Scientist: The target is a bacterial xylose isomerase-like TIM barrel domain-containing protein: MRSTRELCAYAKEKGDMPICCEVFDYDIDKKALIGPAHLAARYAKTIREEFDNFGLMVDLSHIPMIHETIEESILPVKEYIIHAHMGNTVIKSPECEAYGDNHPRFGFPNSENDVPELARYLRLLLTIGFLNEKTRPIVSFEVKPWKDEWPEAVIANAKRTLNLAWELV

The starting nanobody, numbered sequentially along its chain: QVQLVESGGGLVQPGGSLRLSCAASRSIDDIEYLGWYRQAPGKERESVASHLNNDLTFYADSVKGRFTISRDNAKNTVYLQMNSLKPEDTAVYYCTTIEFDESEFSWGQGTQVTVSS

A model of the two together, with the target as the first chain:
């Protein structure tokens, strides 16, 4: 909590910059484990009472890792989201090299996220008003190649997955 | 904090039907999300069916065409009609809500559904 306040104050002083804390992120405040969405919402609410430049980043890839559904992870924090990542994870195959927080491509074998999951995520972000034409929100891929995968092929797969997901929204 | 009570679970043969009810302690007109989740032994809790903003309905692929979520606002009750039940549908079923101005889901205590010969 104190470290986040200090960063928010400093960022405002130096140019009114936003401070973004990732749900399930240890980098900004190692004393505050922000895993479950309701705890992240409580944390963000407390900071926002003092600083208006604080927000949360949500990541489709982390949602299965904290054992929440997409709605469970997004709805409690909807007012605080300022950045969204789209990605994948493997949580059911510990022997996999891409197991855990390792961001394999969408549709990676034994992974959690493909077109249906991305579509559900995007629809929810639209419904809560995060995605809209007026504010131009930041939404980014977080995927990387594994084994012999070519980076260009991983990027092409991500774009195809996004296009297909939008058809379902 | 809204209180939720599920009922209507039980033992049923494959191919049978059950209707689950979730009684809310106050009006459900202003609830952002109404959902049914289930948890089978040794598995993670999963979303089965939900209604967002009184407008959008979601069904898990495993239950599409067999399950129907509905509501009776006058009775403050949410329903899950489950048809063509399969052994794989065996689980504890939970009702959950979140209000527009809240940051925490409310959960019922669950009702057991067992599909077995």
């Amino acid at each position: 909590m104190r470290s986040t306040r200090e960063l928010c104050a400093y960022a405002k002083e130096k140019g009114d910059m936003p401070i973004c804390c990732e749900v399930f992120d240890y980098d900004i405040d190692k004393k505050a484990l922000i895993g479950p969405a309701h705890l992240a919402a409580r944390y963000a609410k407390t900071i926002r009472e003092e600083f208006d430049n604080f927000g949360l980043m949500v990541d489709l890839s982390h949602i299965p890792m904290i054992h929440e559904t997409i709605e469970e992870s997004i709805l409690p924090v909807k007012e605080y989201i300022i950045h969204a990542h789209m990605g994948n994870t493997v949580i059911k195959s510990p022997e996999c090299e891409a197991y855990g927080d390792n961001h394999p491509r969408f549709g990676f074998p034994n992974s959690e996220n493909d077109v249906p999951e991305l579509a559900r995520y995007l629809r929810l972000l639209l419904t809560i008003g995060f995605l809209n034409e007026k504010t131009r929100p930041i939404v980014s891929f977080e995927v990387k190649p594994w084994k012999d995968e070519w980076p260009e092929a991983v990027i092409a797969n991500a774009k195809r997955t996004l296009n297909l997901a939008w058809e379902l929204v | 904090q809204v209180q939720l009570v599920e009922s209507g679970g039980g033992l049923v043969q494959p191919g049978g039907s059950l209707r689950l009810s979730c009684a809310a302690s106050r009006s459900i007109d202003d609830i952002e999300y109404l959902g049914w989740y289930r948890q089978a032994p040794g598995k993670e809790r999963e979303s089965v069916a939900s209604h967002l903003n009184n407008d959008l309905t979601f069904y898990a692929d495993s239950v599409k065409g067999r399950f129907t979520i509905s509501r009776d606002n006058a009775k403050n009750t949410v329903y899950l009609q489950m048809n063509s039940l399969k052994p794989e549908d065996t689980a504890v079923y939970y009702c959950t809500t979140i209000e527009f101005d809240e940051s925490e889901f409310s959960w019922g205590q669950g009702t057991q559904v067992t599909v077995s010969s």

Colleague: All structures and outcomes here are computed predictions, with no laboratory measurement behind them.

Scientist: With p.Ile98Trp, is the binder predicted to become less sticky toward the target?

Colleague: Yes, far less than the starting design, our template. Ile98, in the binder's CDR3 loop, rests against target Leu75 and Pro76. With tryptophan, no reliable complex emerges, perhaps because its double ring is too bulky there.

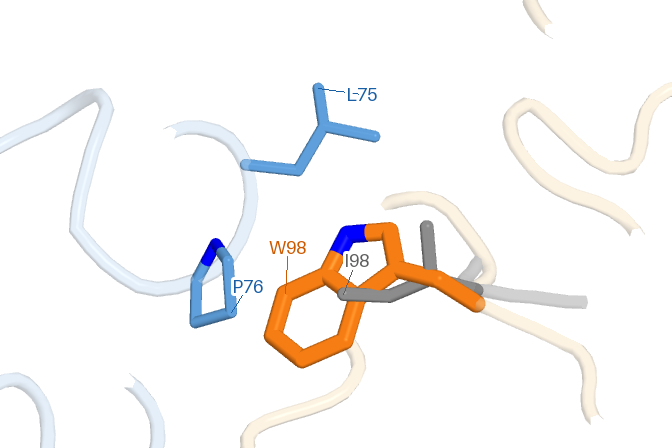
The replacement p.Ile98Trp beside target Leu75 and Pro76, with the old side chain gray, the new one orange and target residues blue. Each close-up shows one of several predicted models, with close polar atoms joined by dashes; some don't hold up in repeat predictions, and the text doesn't count them.

Scientist: Suppose I say p.Phe105Lys would impair recognition. True?

Colleague: True, predicted recognition suffers greatly. The CDR3 ring lies across target Glu71, Glu72, Leu75 and Pro76, while the lysine design finds no convincing placement. A positive charge near those glutamates apparently cannot substitute for a broad nonpolar face.

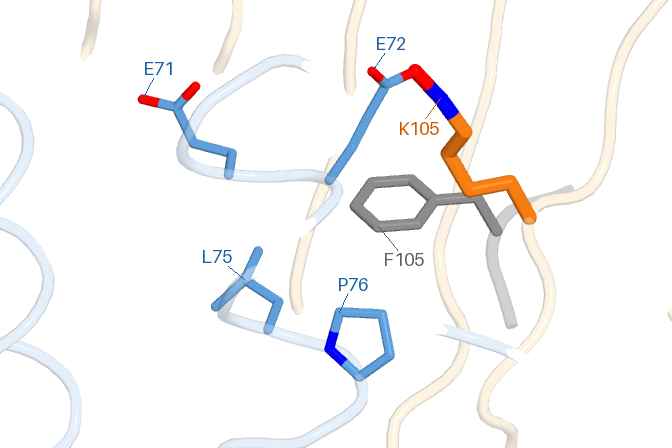
The replacement p.Phe105Lys with target Glu71, Glu72, Leu75 and Pro76.

Scientist: Up, down or flat: predicted binding after p.Leu52Pro?

Colleague: Sharply down. Leu52 in CDR2 touches target Leu75, Leu124 and Thr127. Proline has less reach and constrains the backbone, either of which could explain why the binder's position becomes uncertain.

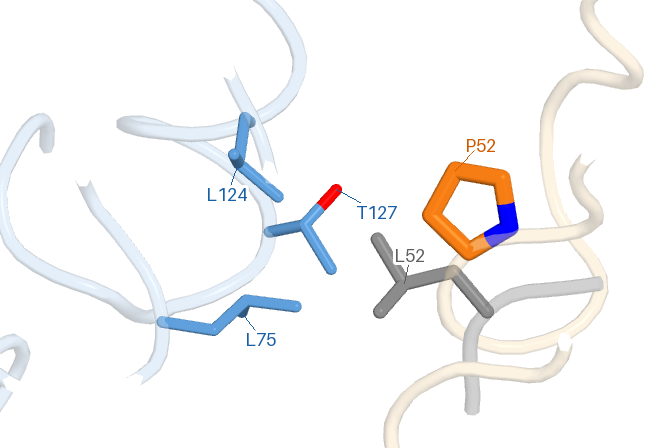
The replacement p.Leu52Pro near target Leu75, Leu124 and Thr127.

Scientist: Does a design with p.Leu56Lys, p.Ser103Trp and p.Phe105Lys retain less predicted affinity than the template?

Colleague: Yes, much less, with no dependable binding arrangement. In the template, Leu56 in CDR2 meets target Arg123, and Ser103 in CDR3 meets target Pro76. Lys105 is already damaging alone, so we learn little about the other two replacements.

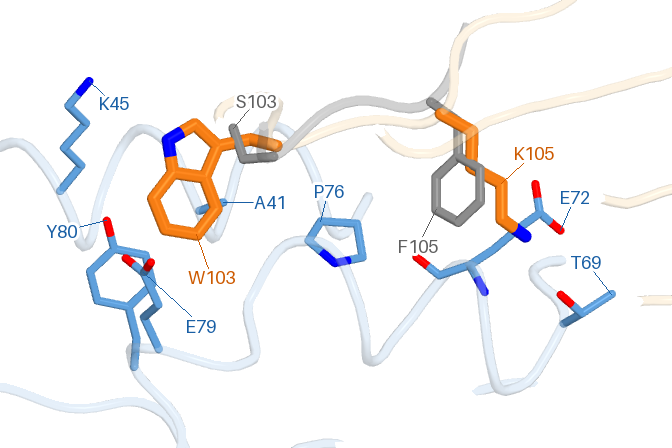
The replacements p.Ser103Trp and p.Phe105Lys, overlaid on the template's pose, near target Ala41, Lys45, Glu72 and Pro76.

Scientist: Describe the change in predicted affinity from p.Asn53Gln, p.Leu56Ile and p.Ser103Asp.

Colleague: It falls steeply. The original residues touch target Thr127, Arg123 and Pro76, respectively. The replacements lengthen one side chain, shift another's branch and add a charge, but without a trustworthy complex I cannot say which matters.

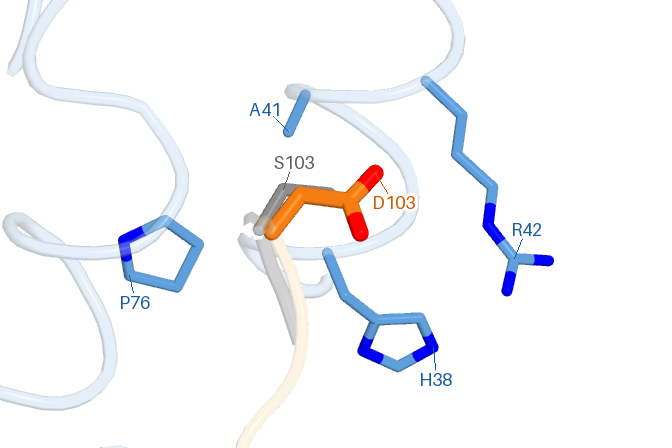
The replacement p.Ser103Asp with target His38, Ala41, Arg42 and Pro76.

Scientist: Is p.Glu32Tyr expected to make the binder stick better?

Colleague: No, predicted binding is worse. Glu32 in CDR1 contacts target Leu75 and forms a salt bridge with target Lys78. Tyrosine cannot supply that charge pairing, and its ring may fit poorly, though the modelled placement is too uncertain to tell.

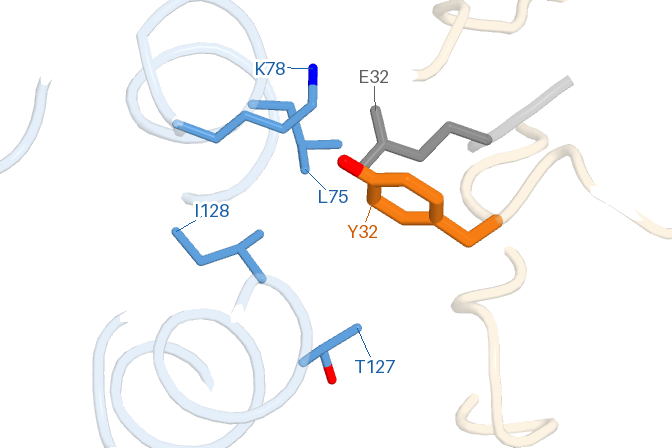
The replacement p.Glu32Tyr near target Leu75, Lys78, Thr127 and Ile128.

Scientist: Does p.Phe105Leu make the binder less sticky in the predictions?

Colleague: Yes, far less, and it has no well-defined position on the target. Leucine keeps the hydrophobic character, so covering target Glu71, Glu72, Leu75 and Pro76 probably takes the ring's size and flatness too.

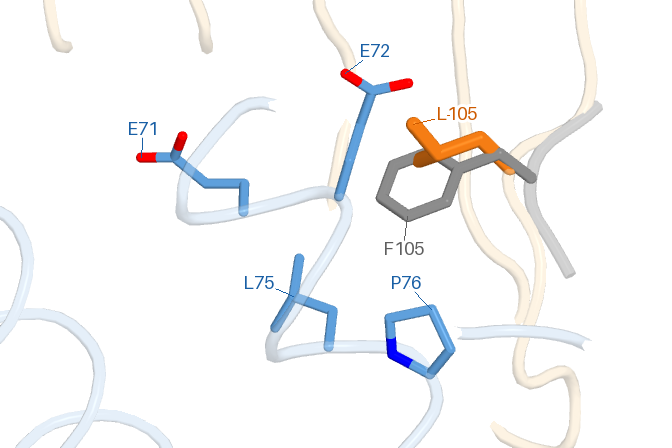
The replacement p.Phe105Leu, overlaid on the template's pose, with target Glu71, Glu72, Leu75 and Pro76.

Scientist: The replacement p.Glu32Leu would impair recognition. True?

Colleague: Not true; predicted recognition improves greatly, and this becomes the template. Leucine gives up the salt bridge but still lies against target Leu75 and Lys78. Binder Glu99 and Glu102 gain backbone hydrogen bonds to that lysine, while binder Leu52 loses touch with target Leu75. A medium-sized nonpolar residue may suit the lysine's hydrocarbon stem, and lost charge alone seems not to explain tyrosine's result.

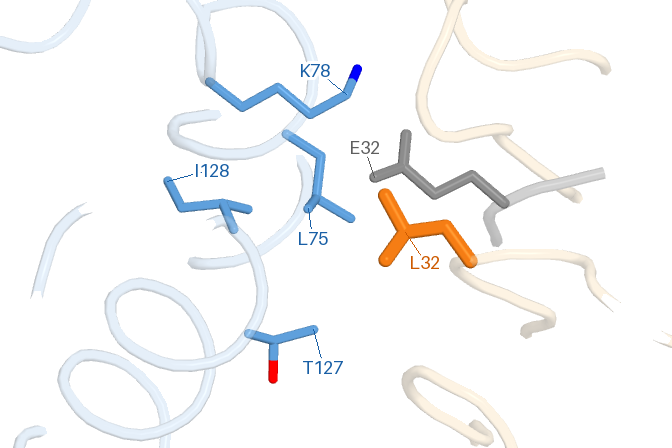
The replacement p.Glu32Leu near target Leu75, Lys78, Thr127 and Ile128.

Scientist: Up, down or flat after p.Leu52Tyr?

Colleague: Predicted binding is far down. Leucine touches target Leu124 and Thr127; tyrosine keeps the first, loses the second and hydrogen-bonds to target Glu71. Binder Asn53 also leaves target Thr127, and framework Glu44 loses its packing against target His67. The new bond apparently cannot offset those losses.

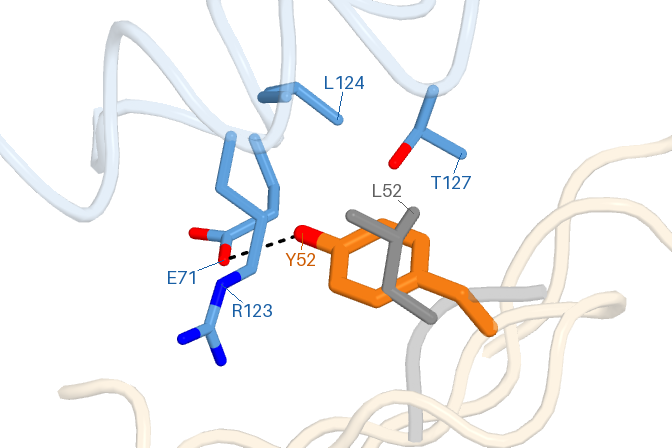
The replacement p.Leu52Tyr with target Glu71, Arg123, Leu124 and Thr127.

Scientist: Does combining p.Leu52Tyr, p.Asp55Gly and p.Phe100Asp leave less predicted affinity than the template has?

Colleague: No, it holds more, and all three carry forward into the new template. Tyr52 now touches target Leu75, Leu124 and Thr127 while bonding to Glu71. In CDR3, Asp100 trades phenylalanine's backbone hydrogen bond to target Lys78 for a salt bridge, despite the like charge of target Glu79 nearby. Binder Ser50 and Asn54 gain hydrogen bonds to target Glu71 and Thr127, and Ser103 reaches target His38. Binder Leu32 parts from target Leu75, and Glu44 from target His67.

Position 55 makes no steady contact either way, though glycine might let CDR2 accommodate the ring. Since tyrosine alone does badly, one or both companions evidently help.

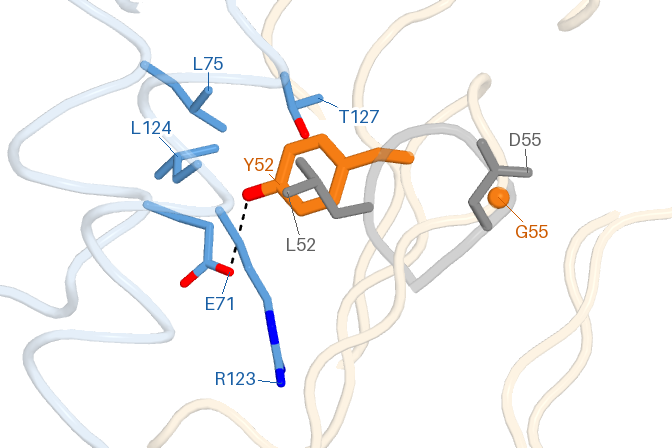
The replacements p.Leu52Tyr and p.Asp55Gly with target Glu71, Leu75, Arg123, Leu124 and Thr127.

Scientist: How does predicted affinity change with p.Leu56Ala, p.Ile98Trp and p.Ser103Asn?

Colleague: It falls. Ala56 still touches target Arg123, and Trp98 still meets target Leu75 and Pro76. Asn103 swaps target His38 for a hydrogen bond to the Pro76 backbone. Despite new framework contacts, binder Tyr52 loses target Leu75 and binder Glu104 loses its salt bridge to target Arg42, which may explain the decline.

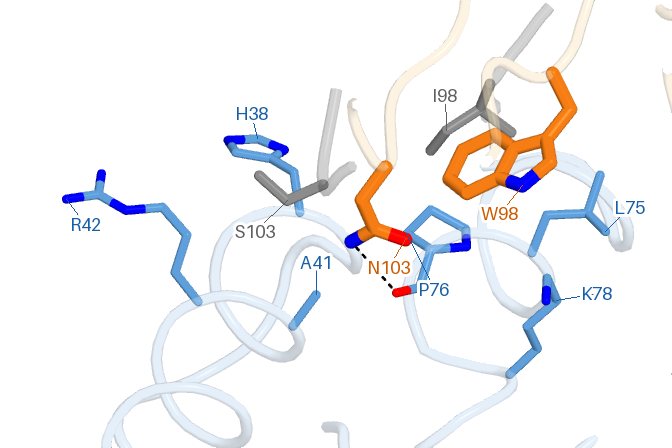
The replacements p.Ile98Trp and p.Ser103Asn near target His38, Arg42, Leu75 and Pro76.

Scientist: Do p.Asn53Leu, p.Asn54Gly and p.Ile98Trp make the binder stick better?

Colleague: No, predicted binding is much worse. Position 53 has no lasting contact before or after, and Gly54 drops the hydrogen bond to target Thr127. Trp98 keeps isoleucine's partners, but binder Tyr52 again leaves target Leu75. Crowding there is plausible, though the effects cannot be separated.

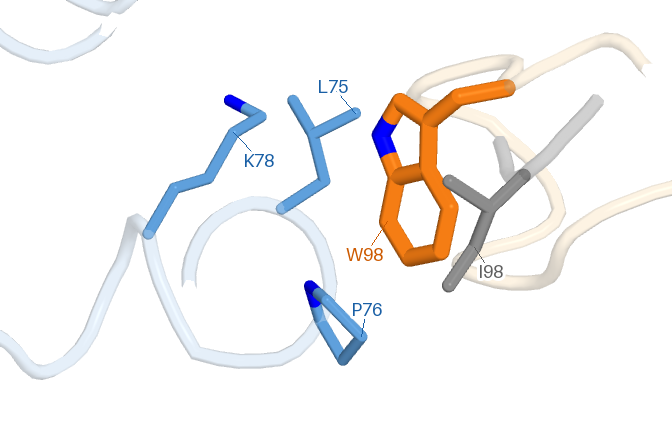
The replacement p.Ile98Trp with target Leu75, Pro76 and Lys78.

Scientist: With p.Tyr59Gln, p.Ile98Val and p.Ser103Thr, is the binder less sticky?

Colleague: Yes, much less, as modelled. Neither residue at CDR2 position 59 steadily engages the target. The shorter Val98 keeps target Leu75 but loses Pro76, while Thr103 moves from target His38 to Ala41 and Arg42. Valine may underfill the site, although it is not tested alone.

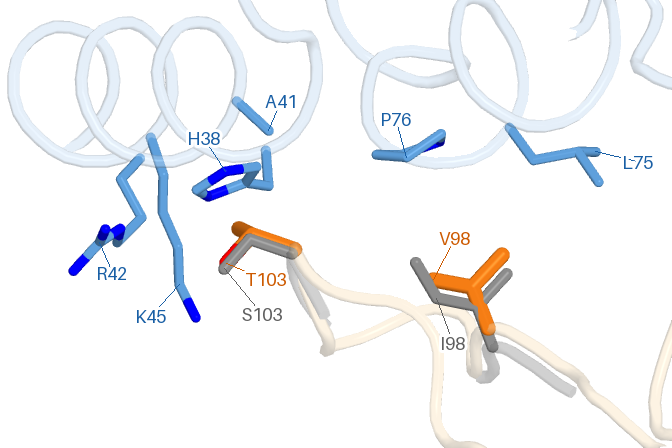
The replacements p.Ser103Thr and p.Ile98Val near target His38, Ala41, Arg42, Leu75 and Pro76.

Scientist: Together, p.Asn54Gly, p.Ile98Trp and p.Glu104Arg would impair recognition. True?

Colleague: True, predicted recognition is impaired. Gly54 forfeits the bond to target Thr127, while Trp98 stays against target Leu75 and Pro76. In CDR3, Glu104 touches target His38 and pairs with Arg42; arginine does neither, consistent with repulsion between like charges. Any of the three could contribute.

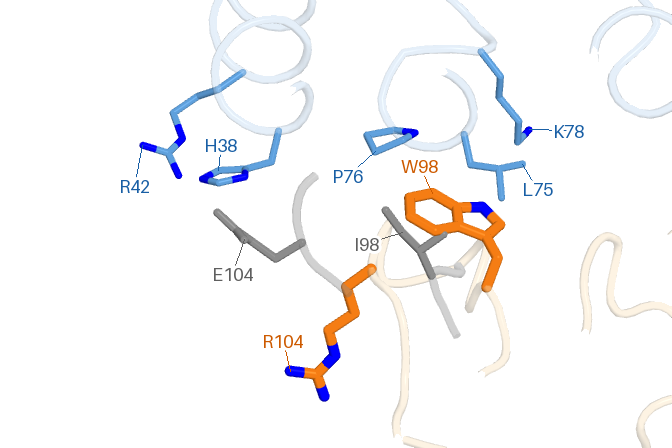
The replacements p.Ile98Trp and p.Glu104Arg with target His38, Arg42, Leu75 and Pro76.

Scientist: Up, down or flat after p.Leu32Ile, p.Ile98Tyr and p.Ser103Asn?

Colleague: Steeply down in the predictions. Ile32 adds target Leu75, Thr127 and Ile128 to Lys78. Tyr98 adds a hydrogen bond to the target Leu75 backbone, and Asn103 shifts from target His38 to Pro76. Those gains hardly explain the drop, but binder Tyr52 loses target Leu75, and the Glu104 bridge to target Arg42 disappears.

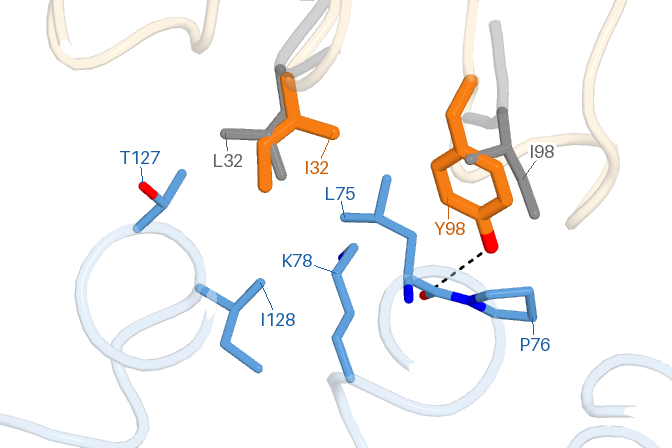
The replacements p.Leu32Ile and p.Ile98Tyr near target Leu75, Pro76, Lys78, Thr127 and Ile128.

Scientist: Does a design with p.Tyr33Phe, p.Ser50Ile and p.Phe58Met retain less predicted affinity?

Colleague: Yes, it retains less. Phe33 in CDR1 preserves contact with target Glu71 and Leu75. In CDR2, Ile50 touches target Glu71 but lacks serine's hydrogen bond, and Met58 keeps target Arg120 and Arg123 but loses Leu124. Binder Tyr52 and Asn54 also lose their hydrogen bonds, suggesting a weakened polar network.

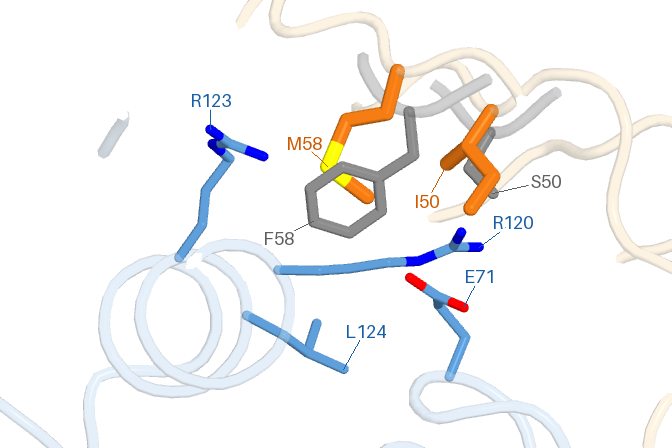
The replacements p.Phe58Met and p.Ser50Ile with target Glu71, Arg120, Arg123 and Leu124.

Scientist: Describe the change in predicted affinity from p.Tyr33Phe, p.Tyr52His and p.Ser103Gly.

Colleague: It falls a long way. Phe33 keeps tyrosine's partners, but the shorter His52 only grazes target Glu71, Leu124 and Thr127, and Gly103 scarcely reaches target His38. Binder Ser50 and Phe105 also lose target Glu71. The smaller side chains probably loosen the fit.

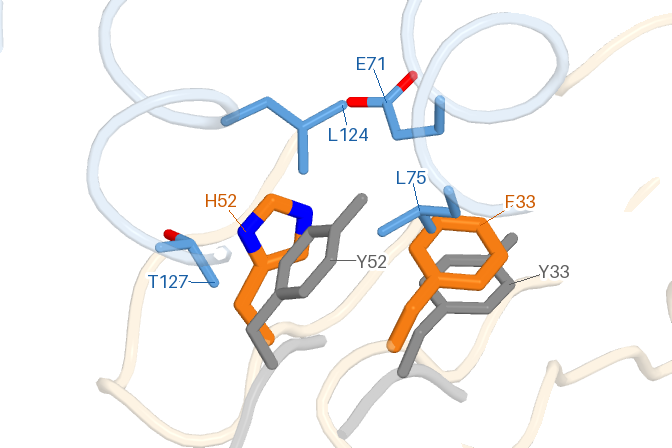
The replacements p.Tyr52His and p.Tyr33Phe near target Glu71, Leu75, Leu124 and Thr127.

Scientist: Which design comes out best overall?

Colleague: The one carrying p.Glu32Leu, p.Leu52Tyr, p.Asp55Gly and p.Phe100Asp. It is predicted to bind far better than the start, with moderate confidence in its interface: QVQLVESGGGLVQPGGSLRLSCAASRSIDDILYLGWYRQAPGKERESVASHYNNGLTFYADSVKGRFTISRDNAKNTVYLQMNSLKPEDTAVYYCTTIEDDESEFSWGQGTQVTVSS

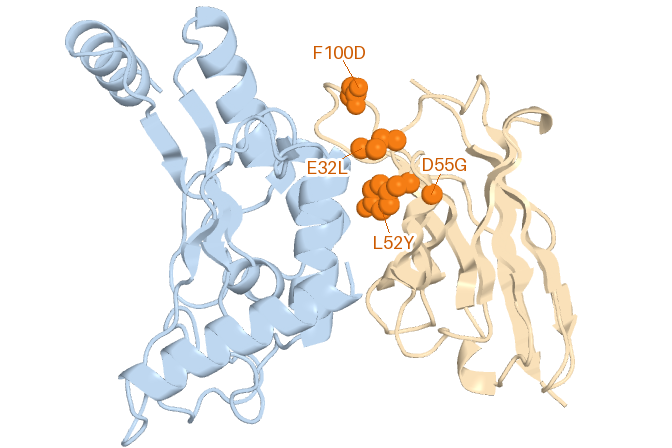
The whole final complex, with the target pale blue, the binder pale orange and side chains differing from the start as orange spheres.

Scientist: What does this target want from a binder?

Colleague: The predictions favor close-fitting nonpolar cover for the target's helical Leu75 and Pro76, from binder Ile98 and Phe105, with Leu32 against target Lys78. Around that core, they favor Asp100 and Glu104 facing target Lys78 and Arg42, hydrogen bonds from Ser50 and Tyr52 to target Glu71 and from Asn54 to target Thr127, and Phe58 beside target Leu124. That outer evidence comes mostly from combined replacements, and Tyr52 is favored only alongside Gly55 and Asp100.

The predictions argue against resizing binder Ile98, removing the ring at 105, placing tyrosine at 32 or proline at 52, and probably against a positive charge at 104. Extra contacts seem of little value when they displace existing ones.